# Editing a nanobody against a viral DUF4326 protein

The target is a viral DUF4326 domain-containing protein: MEYITPVLINRHKGEFDVYIGRGTIWGNPHPIDPGQGISRQISIEMYREHLYKCLEDGTITVKDVLSLSGKRIGCSCSPLPCHGDVIIEVFNCIVEMLEE

The starting nanobody, numbered sequentially rather than by an antibody scheme: QVQLQESGGGLVQPGGSLRLSCAASGFTFSKYAMSWVRQAPGEGREWVSYIRNYRGTTYYADSVKGRFTIARDNVKNTLYLLMDSLKSDDTAVYYCARSPPGFRPDDENDEFYVWGQGTQVTVSS

Computed backbone of the complex, before any changes:
């Protein structure tokens, strides 16, 4: 089976297939908040912890991640780094295992 | 070739201790979460413990919590399971398993995991 890495799209600048922001299973509950010392990078690392916990408890499954294959995934922050980069990182690792 | 090789099993009395090792080769060990899974005679596979590739976070099945310790050495590409206070219910073949980042082994995802050949642990008085 062939898997195609999802592509991040800024939802304000282009068409997308799947929204990955707030209100979805993919959303980052840890927004950038300078008043609380939460920079963009810290927010992304907090999301990494969140995503790993979701994967470990089954809230998000391997099947859910693979369902993003070939999709344009919509965020609010591209081309700036965002939580969508973490989702793609996990996708690529899973695909690498399947192709071994 | 991706390979996992368990060792360190054996016969031990109740209350005893064992240290299992799992030597990994053929892949970038530090990139993947790792688990121990066991299978007693006539039973399905039971997840025992998991260690994340990121920050070394660990989880344990309730049946082994407080008695077993999972550890990994990313320099030696080796996974360990330190088993203390062993009970007869711990008798099983123990398998080392590689999993995707952030995932634990379960029956629904067997096609994503690489399993070793297993090492027998027998707890008998």
């Amino acid at each position: 089976m062939e898997y195609i890495t999802p592509v991040l799209i800024n939802r304000h600048k282009g068409e997308f297939d799947v929204y990955i922001g707030r209100g979805t299973i993919w959303g980052n509950p840890h927004p950038i908040d300078p008043g609380q010392g939460i920079s963009r990078q810290i927010s992304i690392e907090m999301y990494r912890e969140h995503l790993y916990k979701c994967l470990e408890d089954g809230t998000i499954t391997v099947k859910d991640v693979l369902s993003l294959s070939g999709k344009r995934i919509g965020c609010s922050c591209s081309p700036l780094p965002c939580h969508g980069d973490v989702i793609i990182e996990v996708f690529n690792c899973i695909v690498e295992m399947l192709e071994e | 070739q991706v390979q996992l090789q368990e060792s360190g099993g054996g016969l031990v009395q109740p209350g005893g201790s064992l240290r299992l090792s799992c030597a990994a080769s053929g892949f970038t060990f530090s990139k993947y979460a790792m688990s121990w899974v066991r299978q007693a005679p006539g039973e399905g596979r039971e997840w025992v413990s998991y260690i994340r590739n990121y920050r070394g976070t660990t989880y344990y099945a309730d049946s082994v919590k407080g008695r077993f310790t999972i550890a990994r050495d990313n320099v030696k590409n080796t996974l360990y399971l330190l088993m203390d206070s062993l009970k007869s219910d711990d008798t099983a073949v123990y398998y080392c398993a590689r999993s995707p980042p952030g995932f634990r082994p379960d029956d629904e995802n067997d096609e994503f995991y690489v399993w070793g050949q297993g090492t027998q642990v027998t707890v008998s008085s």

All structures and binding effects described here are computed predictions, not laboratory measurements.

Step 1. The binder's Tyr50 hydrogen-bonds to target Glu56, and its Pro101 rests against target Tyr52 and Cys93. What does Tyr50→Asn/Pro101→Leu do to affinity? Prediction: it lowers it sharply. No reliable binding pose emerges, so the starting design remains the incumbent. Asparagine may fall short of Glu56, or leucine may reshape the CDR3 loop.

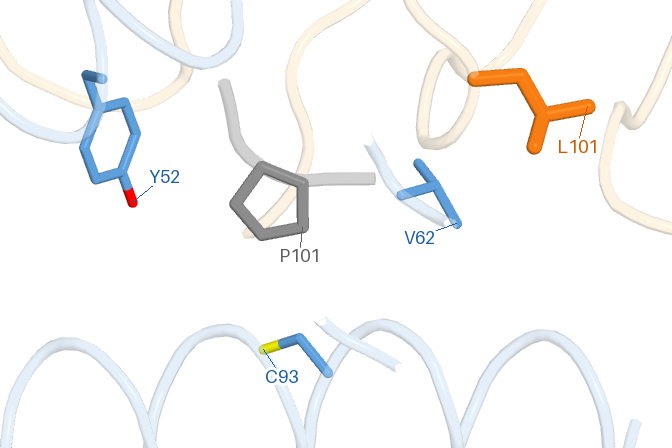
Pro101→Leu, overlaid on the earlier pose, with the old side chain gray, the new one orange, and target Tyr52, Val62 and Cys93 blue. Dashes in these pictures mark polar contacts in a single prediction; the description keeps to bonds found in a majority of the models.

Step 2. Binder Asn53 grazes target Tyr52, while binder Pro100 lies against Ile94 and Met97 on a target helix. Does Asn53→Leu/Pro100→Phe disrupt association? Prediction: yes, severely. The binder can no longer be placed with confidence. A phenyl ring may be too bulky for proline's place, though either edit could be responsible.

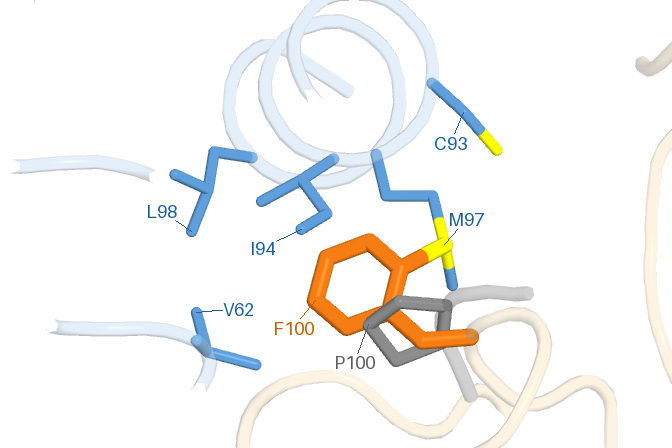
Pro100→Phe beside target Ile94, Met97 and Leu98.

Step 3. Binder Tyr50, Arg52 and Gly102 all hold target Glu56, through a hydrogen bond, a salt bridge and a backbone hydrogen bond respectively. Arg52 also pairs with target Glu49. Is Tyr50→Ser/Arg52→Lys/Gly102→Arg a gain, a loss or a wash? Prediction: a large loss. No convincing complex forms, plausibly because three links to one glutamate are disturbed together.

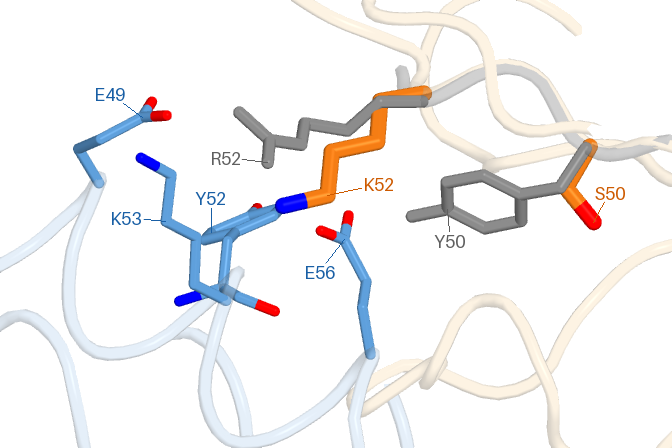
Arg52→Lys and Tyr50→Ser, overlaid on the earlier pose, near target Glu49, Tyr52 and Glu56.

Step 4. Ser99, in the binder's CDR3, only brushes target Met97. Does Ser99→Thr lose or gain affinity? Prediction: it gains affinity and becomes the incumbent. Threonine touches Met97 just as lightly, but binder Asn53 and Asn109 now lean on target Tyr52 and Val62 respectively, while binder Phe112 leaves target Leu66. The branched side chain may help indirectly by steadying the loop.

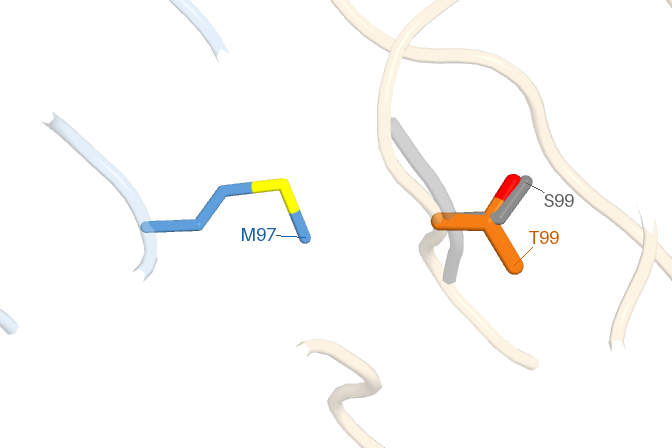
Ser99→Thr next to target Met97.

Step 5. Binder Tyr59 hydrogen-bonds to target Glu56, Arg98 meets target Met97 and pairs with target Glu100, and Phe112 covers target Val62, Ile94 and Leu98. How does Tyr59→Asn/Arg98→Asn/Phe112→Met affect affinity? Prediction: it lowers it. Asn59 hardly reaches Glu56, Asn98 keeps Met97 but loses the salt bridge, and Met112 misses Ile94. Each edit gives something up, so none can be singled out.

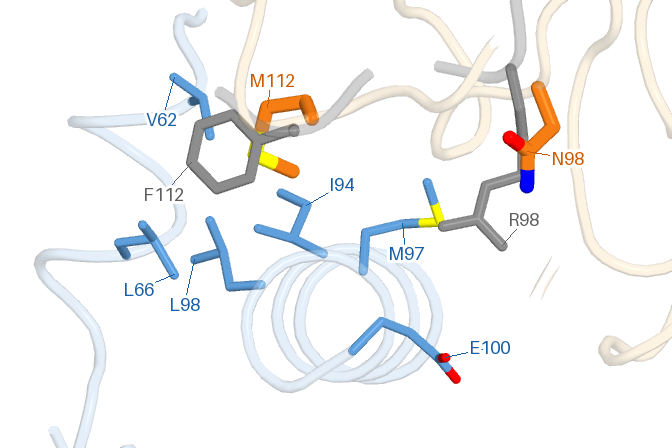
Phe112→Met and Arg98→Asn among target Val62, Ile94, Met97, Leu98 and Glu100.

Step 6. The binder's Phe103, in CDR3, nestles against target Leu55, Thr61 and Val62. Does Phe103→Leu disrupt association? Prediction: yes, badly. Leucine retains only Val62, and binder Asn109 loses its own contact with that residue. Being hydrophobic is apparently not enough here, and the broad ring seems necessary to span the patch.

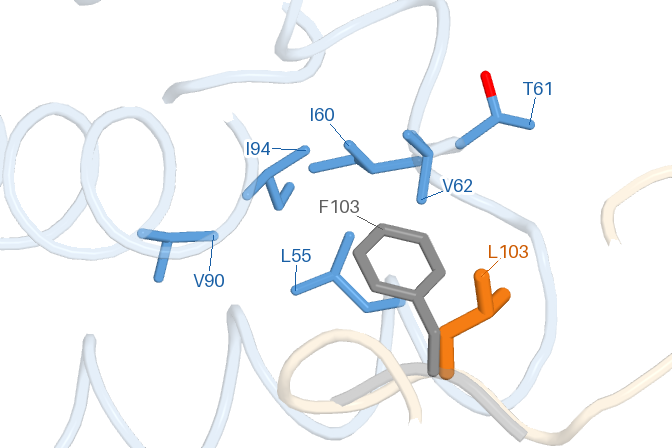
Phe103→Leu facing target Leu55, Thr61, Val62 and Ile94.

Step 7. Neither Arg55 in the binder's CDR2 nor Tyr113 in its CDR3 makes lasting contact with the target. Arg55→Gly/Tyr113→Val: gain, loss or wash? Prediction: a gain, and both edits join the incumbent. The new residues also have no consistent partner on the target, so contacts do not explain the improvement.

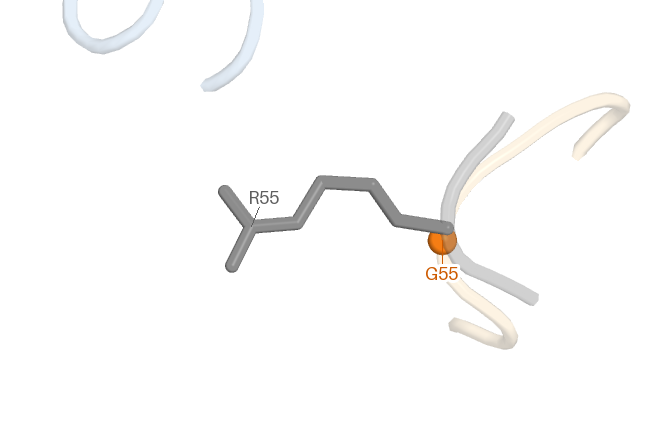
Arg55→Gly, with no target residue near enough to be drawn.

Step 8. Binder Lys31, in CDR1, forms a salt bridge with target Glu96. In CDR3, Asp110 has no regular target partner, and Phe112 touches target Val62, Leu66, Ile94 and Leu98. Does Lys31→Arg/Asp110→Pro/Phe112→Leu lose or gain affinity? Prediction: it gains, and all three edits carry forward. Arg31 keeps the bridge and Leu112 keeps everything but Leu66. Binder Pro100 and Phe103 pick up target Ile94, and binder Glu111 reaches target Leu98. Pro110, still off the interface, may stiffen the loop, or the smaller leucine may let its neighbors settle closer.

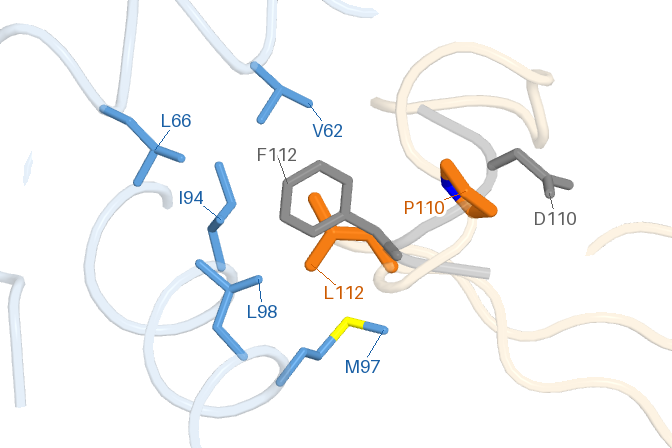
Phe112→Leu and Asp110→Pro, with target Val62, Leu66, Ile94 and Leu98.

Step 9. Arg52, in the binder's CDR2, bridges target Glu49 and Glu56 and lies against target Tyr52. What does Arg52→Lys do to affinity? Prediction: it lowers it drastically. The charge is preserved, yet no dependable pose remains. Arginine's longer reach and flat, forked tip probably engage both glutamates in a way that lysine's single amine cannot.

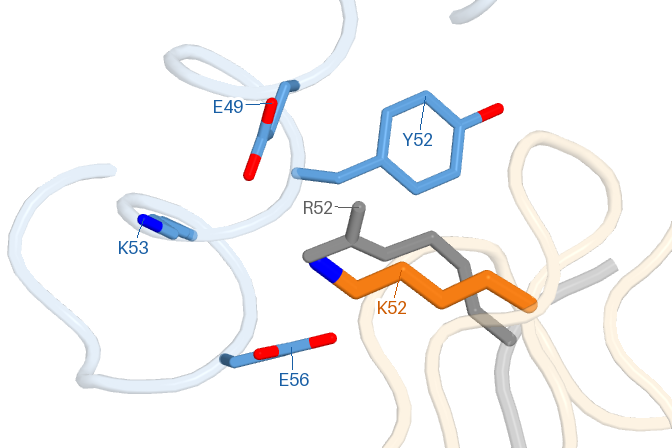
Arg52→Lys opposite target Glu49, Tyr52 and Glu56.

Step 10. Binder Arg31 pairs with target Glu96. Does the reversal Arg31→Lys disrupt association? Prediction: no, association is essentially unaffected, and the incumbent keeps arginine. Lysine makes the same salt bridge, so either positive side chain seems to serve. This suggests that step 8 owes its gain to one or both of its CDR3 edits.

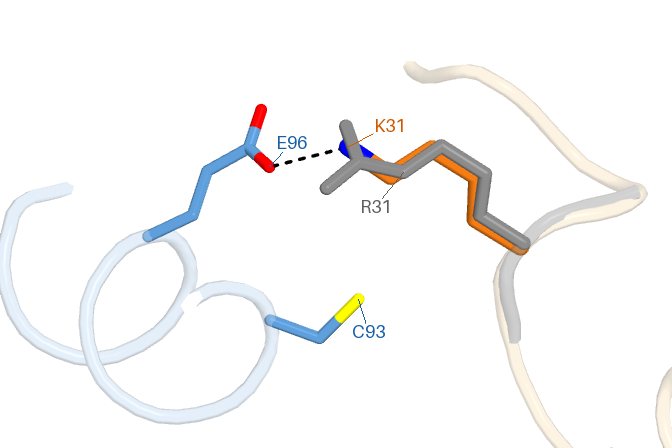
Arg31→Lys near target Cys93 and Glu96.

Step 11. Binder Phe103 spans target Leu55, Thr61, Val62 and Ile94, and binder Leu112 meets target Val62, Ile94 and Leu98. Is the swap Phe103→Leu/Leu112→Phe a gain, a loss or a wash? Prediction: a heavy loss. Phe112 touches the same three residues as leucine, while Leu103 holds only Val62. A ring at 112 apparently cannot replace the one at 103.

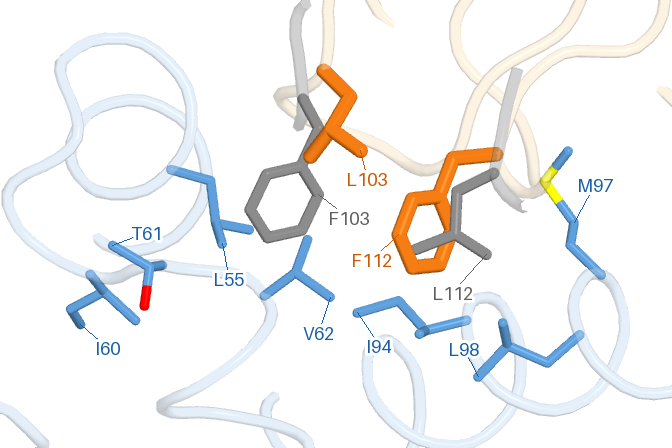
Leu112→Phe and Phe103→Leu against target Leu55, Thr61, Val62, Ile94 and Leu98.

Step 12. Tyr32, in the binder's CDR1, hydrogen-bonds to target Glu96 and rests on target Met97. Does Tyr32→Asn lose or gain affinity? Prediction: it loses affinity. Asparagine only skims Met97, and despite some new contacts elsewhere, the salt bridge from neighboring Arg31 disappears too. Tyrosine likely suits this helix by offering a hydroxyl to the glutamate and a ring to the methionine.

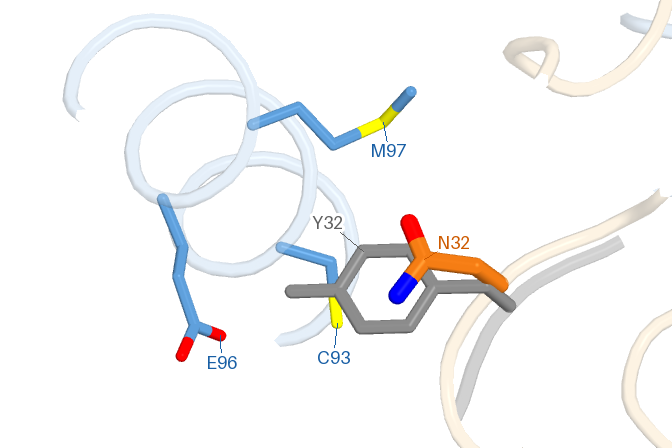
Tyr32→Asn beside target Cys93, Glu96 and Met97.

Step 13. Binder Phe103 sits on the largely nonpolar patch of target Leu55, Thr61, Val62 and Ile94. What does Phe103→Glu do to affinity? Prediction: it lowers it. Only the Val62 contact survives, and binder Gly102 loses its backbone bond to target Glu56. Lost coverage is again the likely cause, though the contacts do not explain why a charged residue costs less than leucine does in step 6.

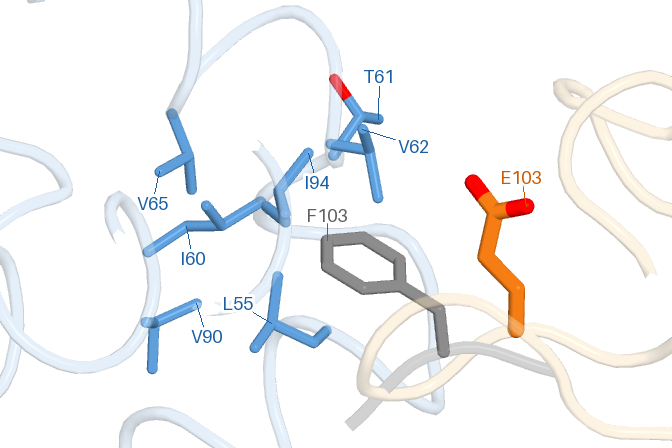
Phe103→Glu among target Leu55, Thr61, Val62 and Ile94.

Step 14. Binder Arg52 links target Glu49 and Glu56 while touching target Tyr52. Does Arg52→Tyr disrupt association? Prediction: yes, association weakens. The new ring still meets target Tyr52, but both salt bridges vanish and binder Tyr50 lets go of Glu56. Aromatic packing may explain why tyrosine fares less badly than lysine, while arginine alone offers both the packing and the paired bridges.

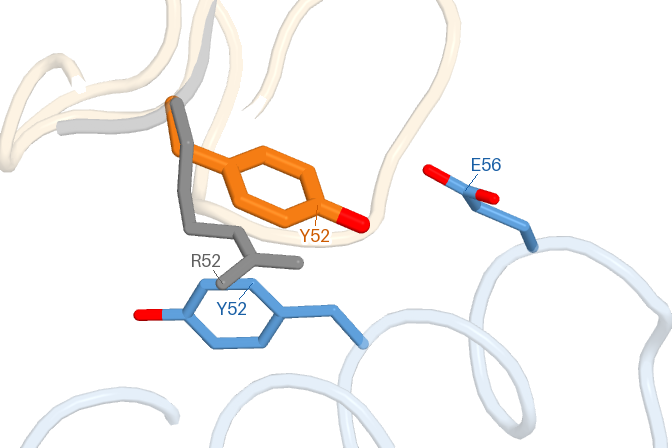
Arg52→Tyr, with the old binder overlaid on the new pose, near target Tyr52 and Glu56.

Step 15. Binder Tyr32 engages target Glu96 and Met97, and binder Gly102 bonds backbone to backbone with target Glu56. Tyr32→Arg/Gly102→Tyr: gain, loss or wash? Prediction: a large loss. The complex has no trustworthy arrangement. A big side chain at 102 may block the close approach of the backbones, although losing the ring at 32 could also contribute.

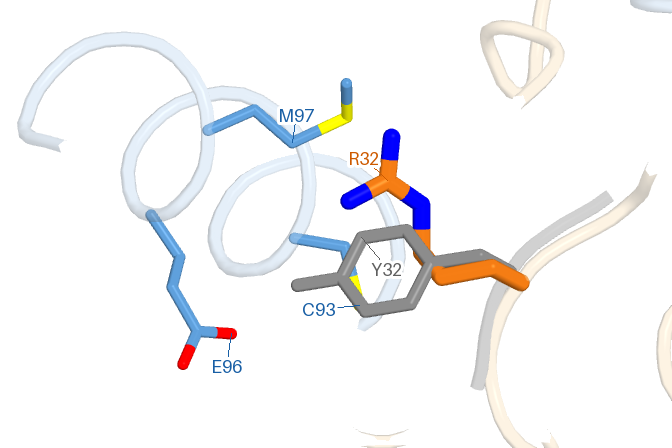
Tyr32→Arg, overlaid on the earlier pose, with target Cys93, Glu96 and Met97.

Step 16. Binder Asn53 and Thr99 make only glancing contact with target Tyr52 and Met97 respectively. Does Asn53→Asp/Thr99→Ile lose or gain affinity? Prediction: it loses a great deal. No well-defined pose is found, which such light contacts do not explain. Aspartate might be repelled by the target's acidic helix, or isoleucine might crowd CDR3.

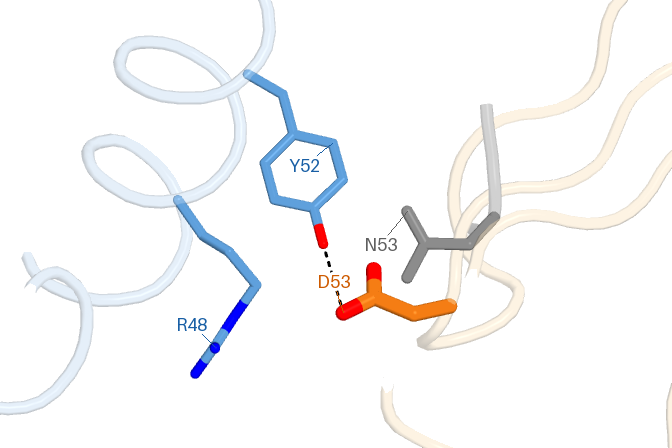
Asn53→Asp near target Arg48 and Tyr52.

Step 17. Binder Thr99 grazes target Met97, while binder Phe103 covers target Leu55, Thr61, Val62 and Ile94. What does Thr99→Ser/Phe103→Leu do to affinity? Prediction: it lowers it. Ser99 still grazes Met97, and Leu103 keeps Val62 and Ile94 but loses Leu55 and Thr61. Retaining Ile94 may be why the drop is milder than in steps 6 and 11.

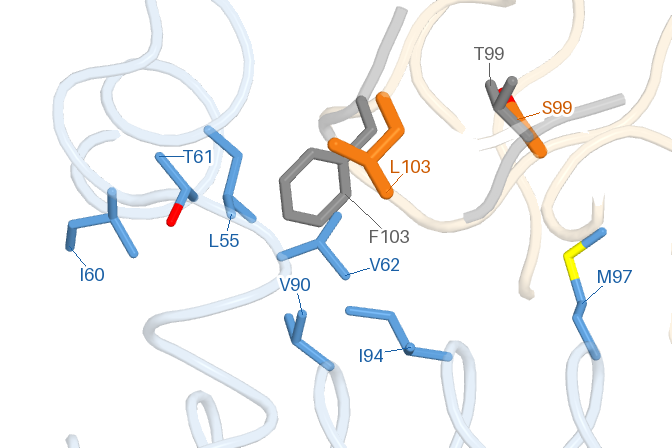
Phe103→Leu and Thr99→Ser, with target Leu55, Val62, Ile94 and Met97.

Step 18. Binder Arg104 hydrogen-bonds to the backbone of target Glu56, and binder Pro110 has no stable contact. Does Arg104→Pro/Pro110→Asp disrupt association? Prediction: yes, it does. Neither new residue holds the target, and binder Gly102 also loses its bond to Glu56. Proline cannot donate a hydrogen bond, and moving a proline within CDR3 may alter the loop's shape as well.

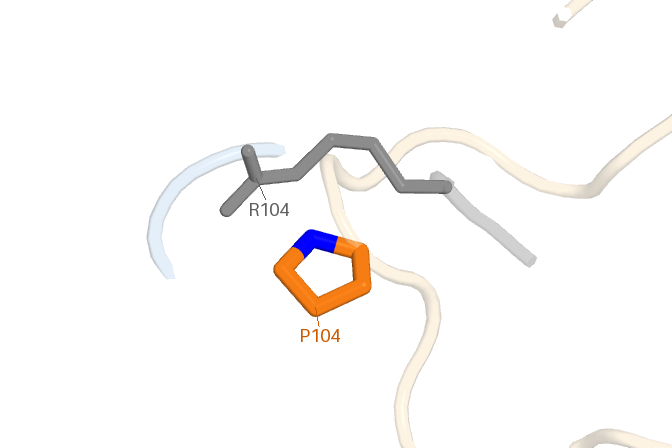
Arg104→Pro, with the old binder overlaid on the new pose and no target residue close enough to draw.

Step 19. Binder Tyr50, Arg52 and Gly102 converge on target Glu56, with Arg52 also reaching target Glu49 and Tyr52. Is Tyr50→Trp/Arg52→Gly/Gly102→Thr a gain, a loss or a wash? Prediction: a steep loss. The binder finds no credible placement. Removing the arginine could be enough, but added bulk at 50 and 102 may also interfere.

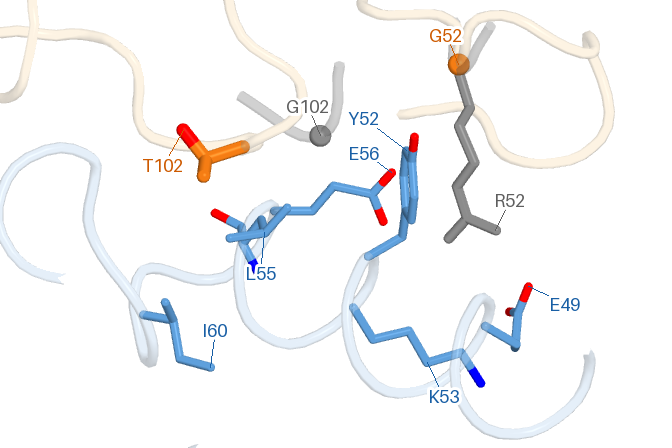
Gly102→Thr and Arg52→Gly, overlaid on the earlier pose, near target Glu49, Tyr52, Leu55 and Glu56.

The best design overall is the incumbent from step 8, which is predicted to bind far better than the start. It carries Lys31→Arg/Arg55→Gly/Ser99→Thr/Asp110→Pro/Phe112→Leu/Tyr113→Val.

Its sequence: QVQLQESGGGLVQPGGSLRLSCAASGFTFSRYAMSWVRQAPGEGREWVSYIRNYGGTTYYADSVKGRFTIARDNVKNTLYLLMDSLKSDDTAVYYCARTPPGFRPDDENPELVVWGQGTQVTVSS

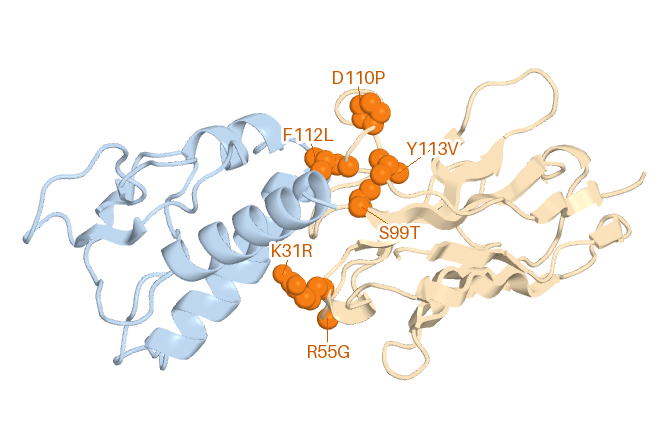
The final complex, with the target pale blue, the binder pale orange and the side chains that differ from the start as orange spheres.

So what does this target want from a binder? At target Glu49 and Glu56, the predictions favor a network of hydrogen-bond donors centered on binder Arg52. It is supported by Tyr50, Tyr54, Tyr59, Arg104 and the backbone of Gly102, though none of these is edited alone. At target Glu96 and Met97, they favor binder Tyr32 beside either lysine or arginine at 31, with binder Arg98 reaching on to target Glu100.

On the target's nonpolar surface of Leu55, Val62, Ile94 and Leu98, the predictions favor the broad ring of binder Phe103, accompanied in the best design by compact prolines at 100 and 101 and leucine at 112. The predicted gains leave the central contacts in place: they come from threonine at 99, from Gly55 with Val113, and from the step that brings Pro110 with Leu112. The changes to avoid are replacing binder Arg52, even with lysine, removing the rings at 32 or 103, and combinations that add bulk at 100 to 102 or strip away the bonds to target Glu56.